# A minibinder against thymidylate kinase

A phenylalanine on a helix of thymidylate kinase lay in the middle of this site, where two helices of a 69-residue minibinder met the target. Leucines and alanines surrounded it, with acidic side chains farther out.

Target sequence: MADLVRGIKNRKPKWYGTKKFGGLPYIKDLEISGSLIVIEGPDASGRSTQIEMLTAKLEADGYAVLNTGLNRSDLISQGILEAKRNVSLGKRTLALFYAADFADQLEQKIIPALQAGYVVLADRYIYTLMARNTIRGIKRKWSNDLFSFALVPDMTFYIDVDPYTLVHRVFEKRQSLDYYESGADLGISDDMFESFIIYQQKLAKEFVVLKKKFNLTLVNGNYSAEETYKRLEKQISKSLSKVS

Starting binder: SFEGMTPEERRLSKKLVTNIIILLIKMFAKYPDAVADLQEAKKKDLDLAEALKTIDEIIRKNGLEDYVN

Predicted complex (target, then binder):
């Protein structure tokens, strides 16, 4: 039985980096007792709803749970967008700032929680950032090198939703999207509906590559939130019980 | 604009600048002159605008425009 407080032993996590790029330079000999579980997916795929439902279930089962996400990336984005036109990095300036923010969250939130035995439910991870980079013309090797400091999650899920279902969810529910997340910076179309669909199709295509490279587990998200939850919860509970 | 930043936002931006320089040092490992220049920049307490300008100068000085573009 995976009693969170008692049954979990310290272990050495895996990093994506090779011997040149493994981890952050100030973190060595890391041992963790928690579990890192990533929920990926397109905008409006229901990630937040699933994380909320999973948090409630896992806490009821006796786990300490931390929710994380990419949510601090916009604090200075207005100023970064204006400044990037004055440096040779160009489109890579945004990619570097998102990576730097993720490195800070990994160091300040994710790693300490994993050391304390938490189940970390991450609302997106490096894969969203890599996909956004590739769509903007950044070479995949560059993004792989950039994120080589990241931990390999214990489980990674991708909520698979077709782009037209996403459009209905966004516009019918009047969900707001930031300038960068919606792809508005790409100037795809003056029609917001068409721009969103084309951008989501580009993201979905890139995630086909990423799911193969990083072994993401697909979960069909075209059904109800409850159906998606049942699929996620079953696999997560099975994985967490194996730690015992 | 940058002038609209709160003290907390400025602290975060300096942390992000430091992380950017660290990541660039890792990525430029094969270019020891660029690494040395970046390590010197990391010692300075640069704000965002200063850091972006300094990084641009380092990339140009070391002929690395093609690598980052």

All complexes described here were modeled, and every outcome is a prediction drawn from them, not a measurement.

At the start, the binder's helix 1 laid Ile20 against target Leu96 and Phe97, while its Lys15 formed salt bridges with target Asp104 and Glu107. Helix 3 also reached target Phe97, through Leu48 and Leu52. Each variant was built on the incumbent, the best design up to that point, and compared with it. All substitutions were in the binder.

## The contact face and flank of helix 1

Leu12→Ile with Ile20→Gln ranked far lower than the start. Binder Leu12 had rested on target Leu75, and Ile20 on target Leu96 and Phe97; the variant could not be placed reliably. A polar amide probably suited that hydrophobic patch poorly, though neither substitution was tested alone.

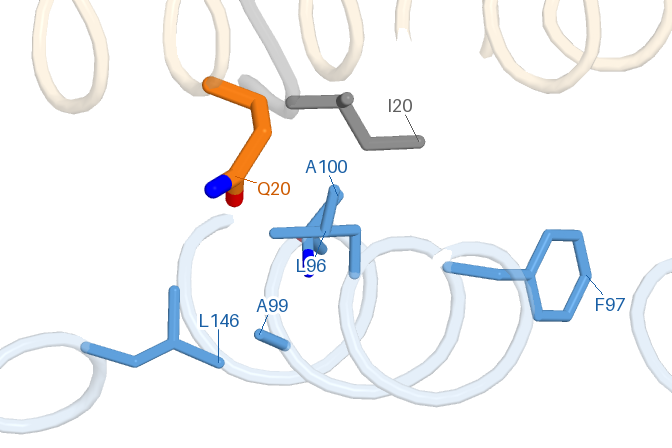
Ile20→Gln near target Leu96, Phe97 and Ala100, with the old side chain gray, the new one orange and target residues blue. These views use one predicted model apiece and draw its polar contacts as dashes; the description keeps to bonds found in a majority of the models.

Ile25→Met was superior by the score and became the incumbent. Neither side chain touched the target consistently, although binder Lys15 gained packing against target Asp104. Methionine favors helices more than β-branched isoleucine does, so the benefit may have arisen within the binder.

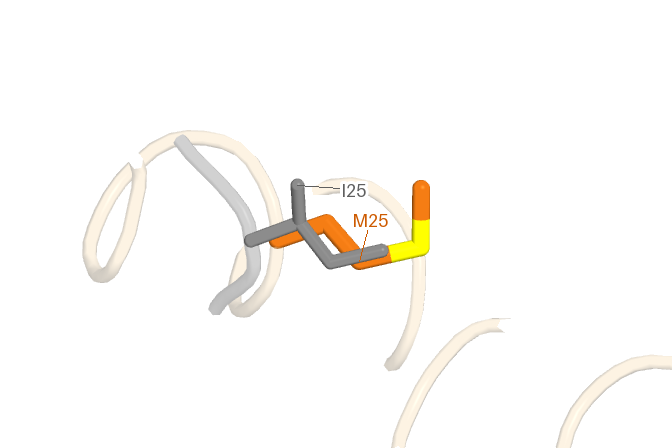
Ile25→Met, with no target residue near enough to draw.

## Helix 3 and the target's Ser88–Leu89 segment

Pairing Ile59→Thr in helix 3 with Glu65→Gln in helix 4 gave a lower-ranking variant. Binder Ile59 had packed against target Ser88 and Leu89, which the smaller threonine did not, and binder Ile55 and Asp56 also lost contacts there. Position 65 had no stable contact in either form, making a loosened helix 3 the likelier cause.

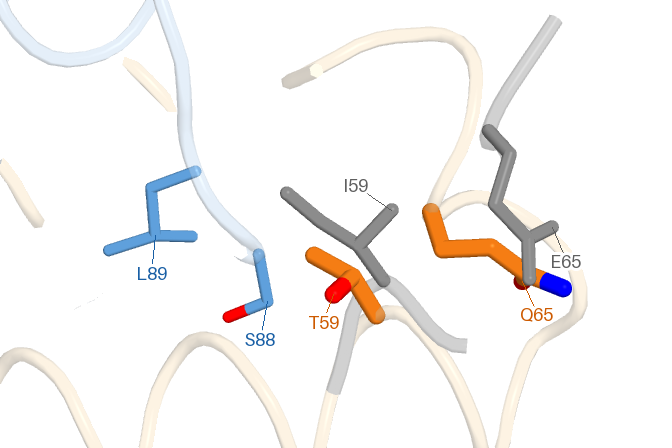
Ile59→Thr and Glu65→Gln, shown with target Ser88 and Leu89.

Glu9→Tyr in helix 1, combined with Ile59→Ser, was inferior by the score. The tyrosine settled against target Leu75, which glutamate had only grazed, but the serine gave up target Ser88 and Leu89, and binder Ile55 again left Leu89. Both variants at position 59 thus hinted that a small polar residue could not replace isoleucine.

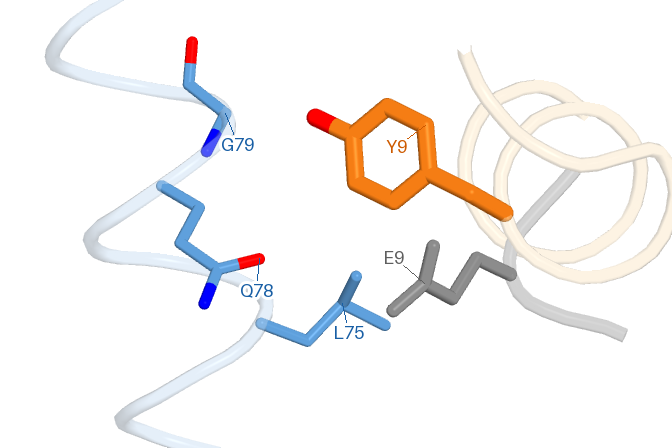
Glu9→Tyr beside target Leu75, Gln78 and Gly79.

## Along helix 1

Leu23→Val ranked higher and was carried forward. Leucine had touched target Ala99, Ala100, Leu146 and Phe149, and valine kept all but Ala100. The pose shifted, bringing binder Met5, Glu9 and Leu12 against target Glu82, Gln78 and Asp74, respectively, while binder Leu16 and Ile55 lost some packing. The shorter hydrophobe may have let the helix seat better along its length.

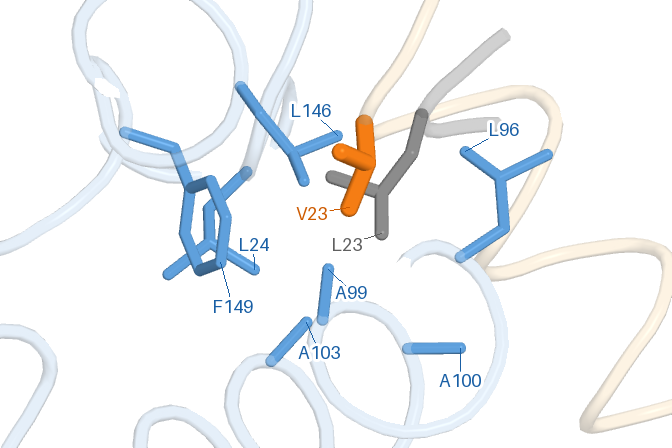
Leu23→Val among target Ala99, Ala100, Leu146 and Phe149.

On this new incumbent, the reversion Met25→Ile ranked far lower. Position 25 still made no lasting contact, yet binder Leu12, Lys15 and Val23 lost packing on target Gln78, Asp104 and Ala99, respectively. Despite gains elsewhere, this suggested that methionine indirectly supported the seating of helix 1.

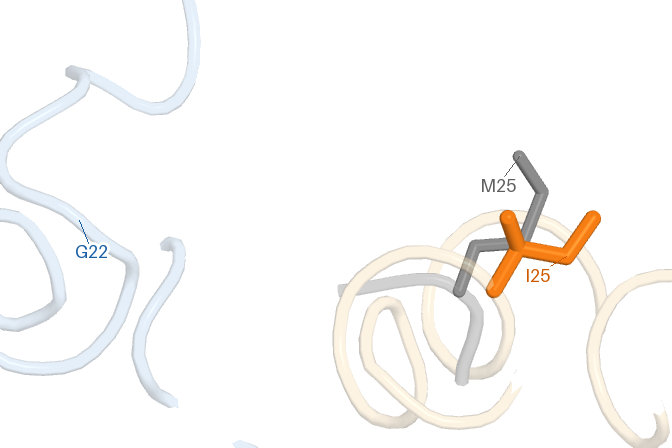
Met25→Ile near target Gly22.

Met5→Ser in the N-terminal loop, together with Ser13→Glu in helix 1, was greatly inferior by the score. Both original residues had engaged target Glu82, the methionine by packing and the serine by a hydrogen bond. In the shifted pose, binder Ser5 had no steady partner and Glu13 lay against target Leu75. Repulsion between the glutamates may have contributed, as may the lost packing.

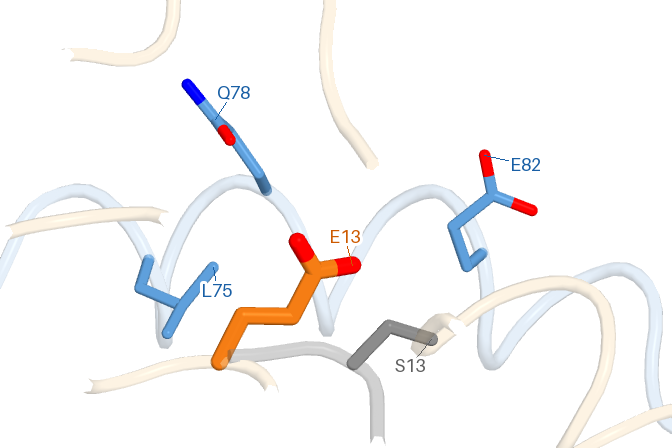
Ser13→Glu with target Leu75, Gln78 and Glu82.

With Met25→Asn, the design ranked much lower. Asparagine also stayed clear of the target, but the pose moved: binder Met5 left target Glu82, and binder Glu9 and Leu12 left target Gln78. Direct contacts did not explain the preference for methionine, though its helix propensity exceeds that of both alternatives.

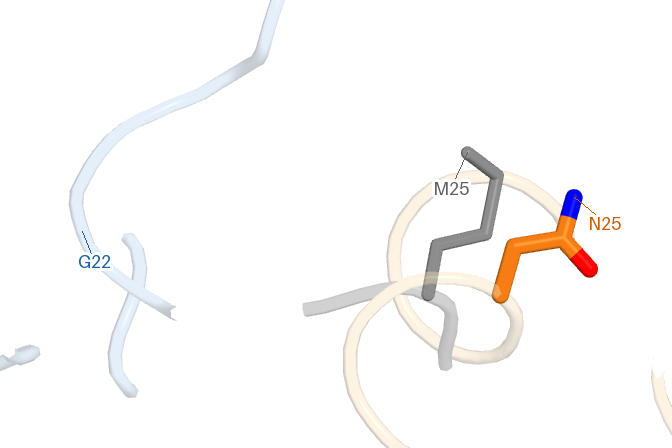
Met25→Asn near target Gly22.

## The polar edges at helices 1 and 4

Lys15→Asn plus Asp66→Trp ranked far below the incumbent. In helix 1, Lys15 had packed on target Leu75 and formed a salt bridge with target Asp104; in helix 4, the Asp66 backbone had hydrogen-bonded to target Lys139. No dependable pose emerged. A short, neutral asparagine cannot supply that salt bridge, but the bulky tryptophan could have shared the blame.

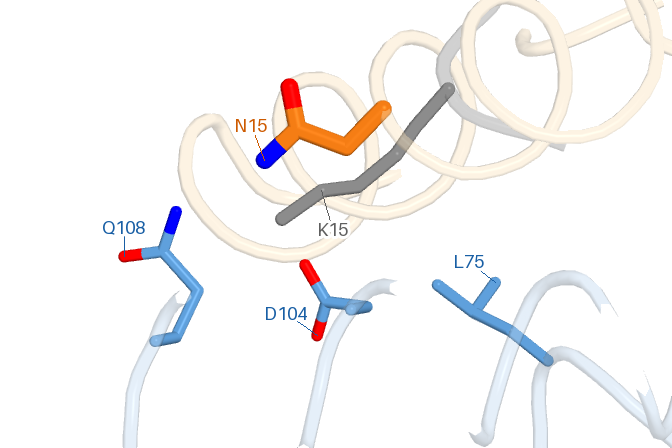
Lys15→Asn beside target Leu75, Asp104 and Gln108.

Glu9→Ser with Val68→Phe left the rank essentially unchanged and was not kept. The serine replaced packing on target Gln78 with a hydrogen bond. In helix 4, the phenylalanine preserved valine's backbone hydrogen bond to target Arg92 and its contact with target Trp142, and added packing on Arg92. The extra contact brought no net advantage.

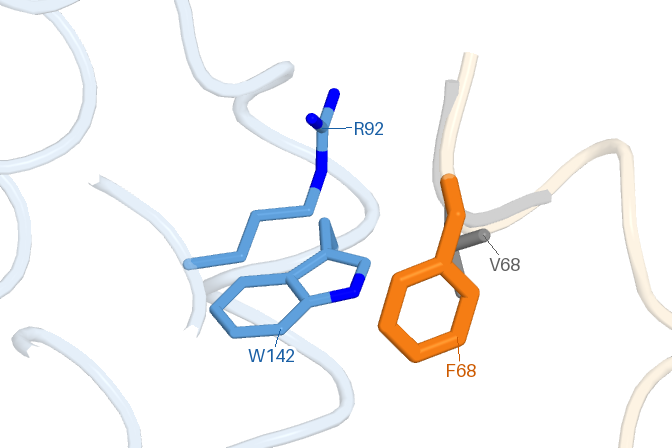
Val68→Phe with target Arg92 and Trp142.

The combination of Ser13→Lys and Tyr67→Glu proved far inferior by the score. Binder Ser13 had hydrogen-bonded to target Glu82, while Tyr67 in helix 4 had lain against target Lys141 and Asp145, hydrogen-bonding to the latter. The variant's placement was uncertain. A carboxylate near Asp145 may have been repelled, or lysine may have been too long for position 13.

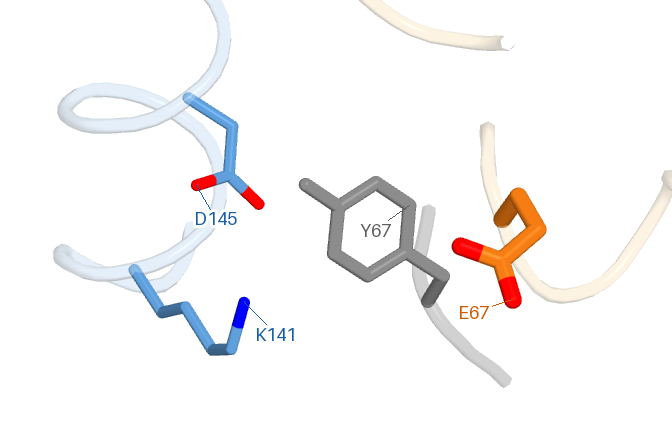
Tyr67→Glu beside target Lys141 and Asp145.

## Around target Phe97

Leu16→Trp, in the middle of helix 1, ranked far lower. Leucine had fitted against target Leu75 and Phe97, whereas tryptophan yielded no trustworthy pose. Its rigid indole was probably too large for that space.

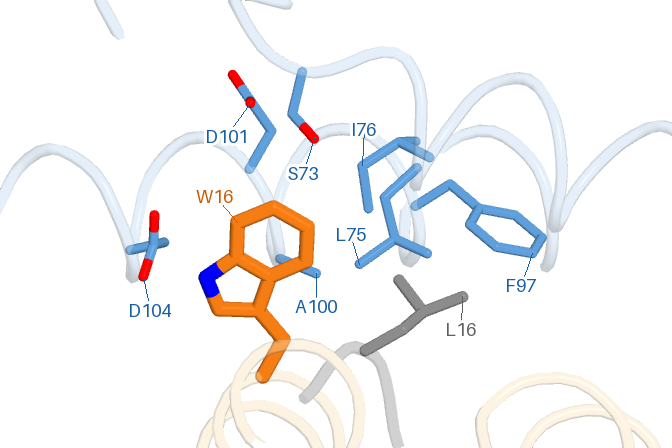
Leu16→Trp among target Leu75, Ile76, Phe97 and Asp101.

Leu16→Arg was about level by the score, so leucine stayed. The binder adopted a different pose, in which arginine formed a salt bridge with target Asp101 and a hydrogen bond to the backbone of target Asn71. This flexible side chain apparently found polar partners to offset the lost packing, which did not show that the original pose could accept a charge.

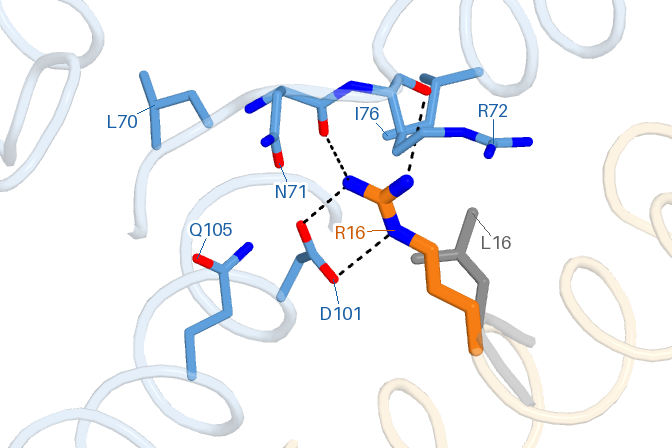
Leu16→Arg near target Asn71 and Asp101, with the old binder laid onto the new pose.

Glu9→Ser with Leu48→Gln ranked much lower. From helix 3, Leu48 had spanned target Gly79, Glu82 and Phe97, but glutamine kept only Phe97. The pose shifted, and binder Ser9 merely brushed target Leu75 instead of meeting Gln78. Since Ser9 had been tolerated in another pairing, the polar residue at 48 was the stronger suspect.

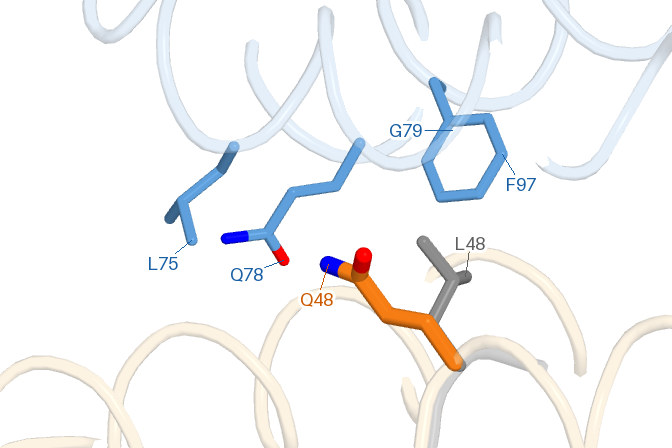
Leu48→Gln near target Gly79 and Phe97, with the old binder superimposed on the new pose.

## The end of helix 1 and the target's N-terminal loop

Ile22→Val with Met27→Ala was superior by the score, and both entered the incumbent. Valine retained the contact with target Pro25; alanine kept target Asp145 and Leu146 but released Trp142, against which binder Tyr67 now packed. Target Arg92 lost its hydrogen bond to the backbone of binder Val68, gaining a salt bridge with binder Asp56 and packing from Ile59. Smaller side chains may have allowed this rearrangement, although their contributions could not be separated.

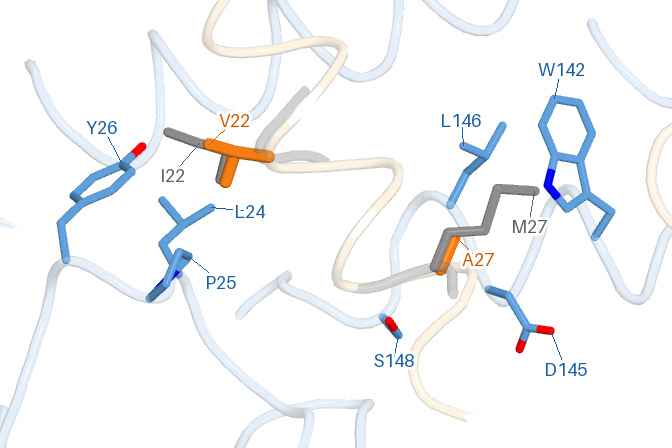
Ile22→Val and Met27→Ala with target Pro25, Trp142, Asp145 and Leu146.

Ala29→Val, in the loop after helix 1, ranked about the same and was not adopted. Valine reached target Phe21, where alanine had made no consistent contact, while binder Ile59 lost its packing on target Arg92. The gain and loss may have canceled.

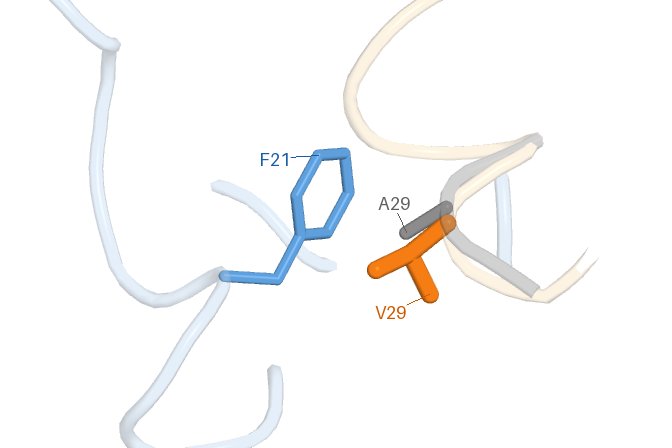
Ala29→Val beside target Phe21.

## Helix 3 beside target Gly79

Leu48→Phe was inferior by the score. The ring kept target Glu82 and Phe97 but exchanged Gly79 for Ala83. Binder Lys15 also lost its salt bridge to target Glu107, and binder Ile59 left target Arg92. Hydrophobicity alone seemed insufficient here, with leucine's shape probably fitting better.

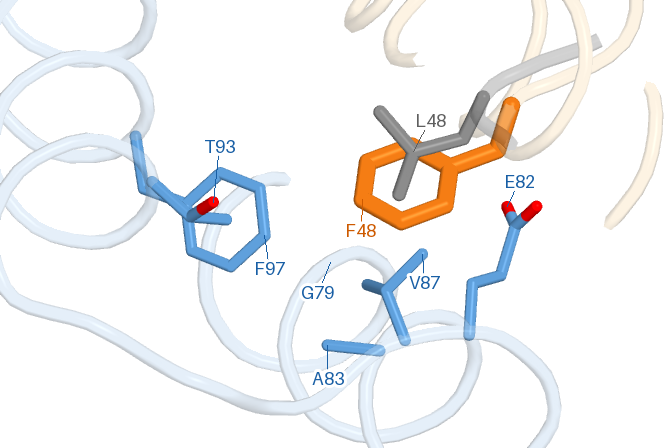
Leu48→Phe among target Gly79, Glu82, Ala83 and Phe97.

## The whole interface

The best design combined Ile22→Val, Leu23→Val, Ile25→Met and Met27→Ala. It ranked far higher than the start, and its interface was predicted with confidence.

Final binder: SFEGMTPEERRLSKKLVTNIIVVLMKAFAKYPDAVADLQEAKKKDLDLAEALKTIDEIIRKNGLEDYVN

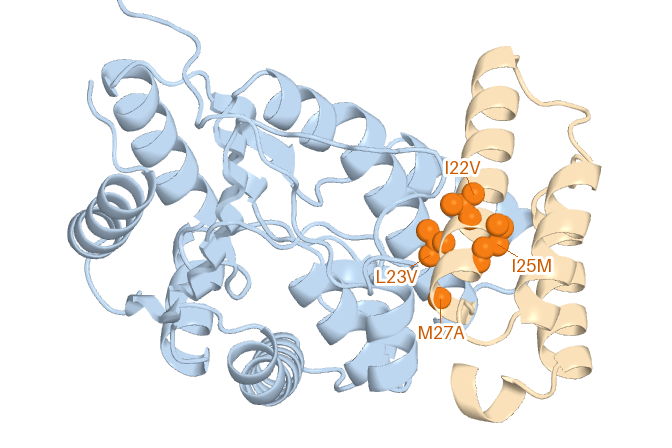
The final complex, with the target pale blue, the binder pale orange and side chains that differ from the start as orange spheres.

The predictions favored moderately sized aliphatic side chains around target Phe97, supplied by binder Leu16, Ile20 and Leu48. Farther along helix 1 they favored smaller ones: Val23 against target Ala99, Leu146 and Phe149, and Val22 and Ala27 as a pair. Methionine was preferred at binder position 25 despite making no steady contact, and isoleucine appeared preferable at 59.

At the edges, the favored design matched binder Ser13 to target Glu82, Lys15 to target Asp104 and Glu107, Asp56 to target Arg92, and Tyr67 to target Asp145. The predictions argued against tryptophan at binder position 16, phenylalanine at 48, and isoleucine or asparagine at 25. Less certainly, because those substitutions came in pairs, they also disfavored polar residues at 20, 48 and 59, and the loss of Ser13, Lys15 or Tyr67.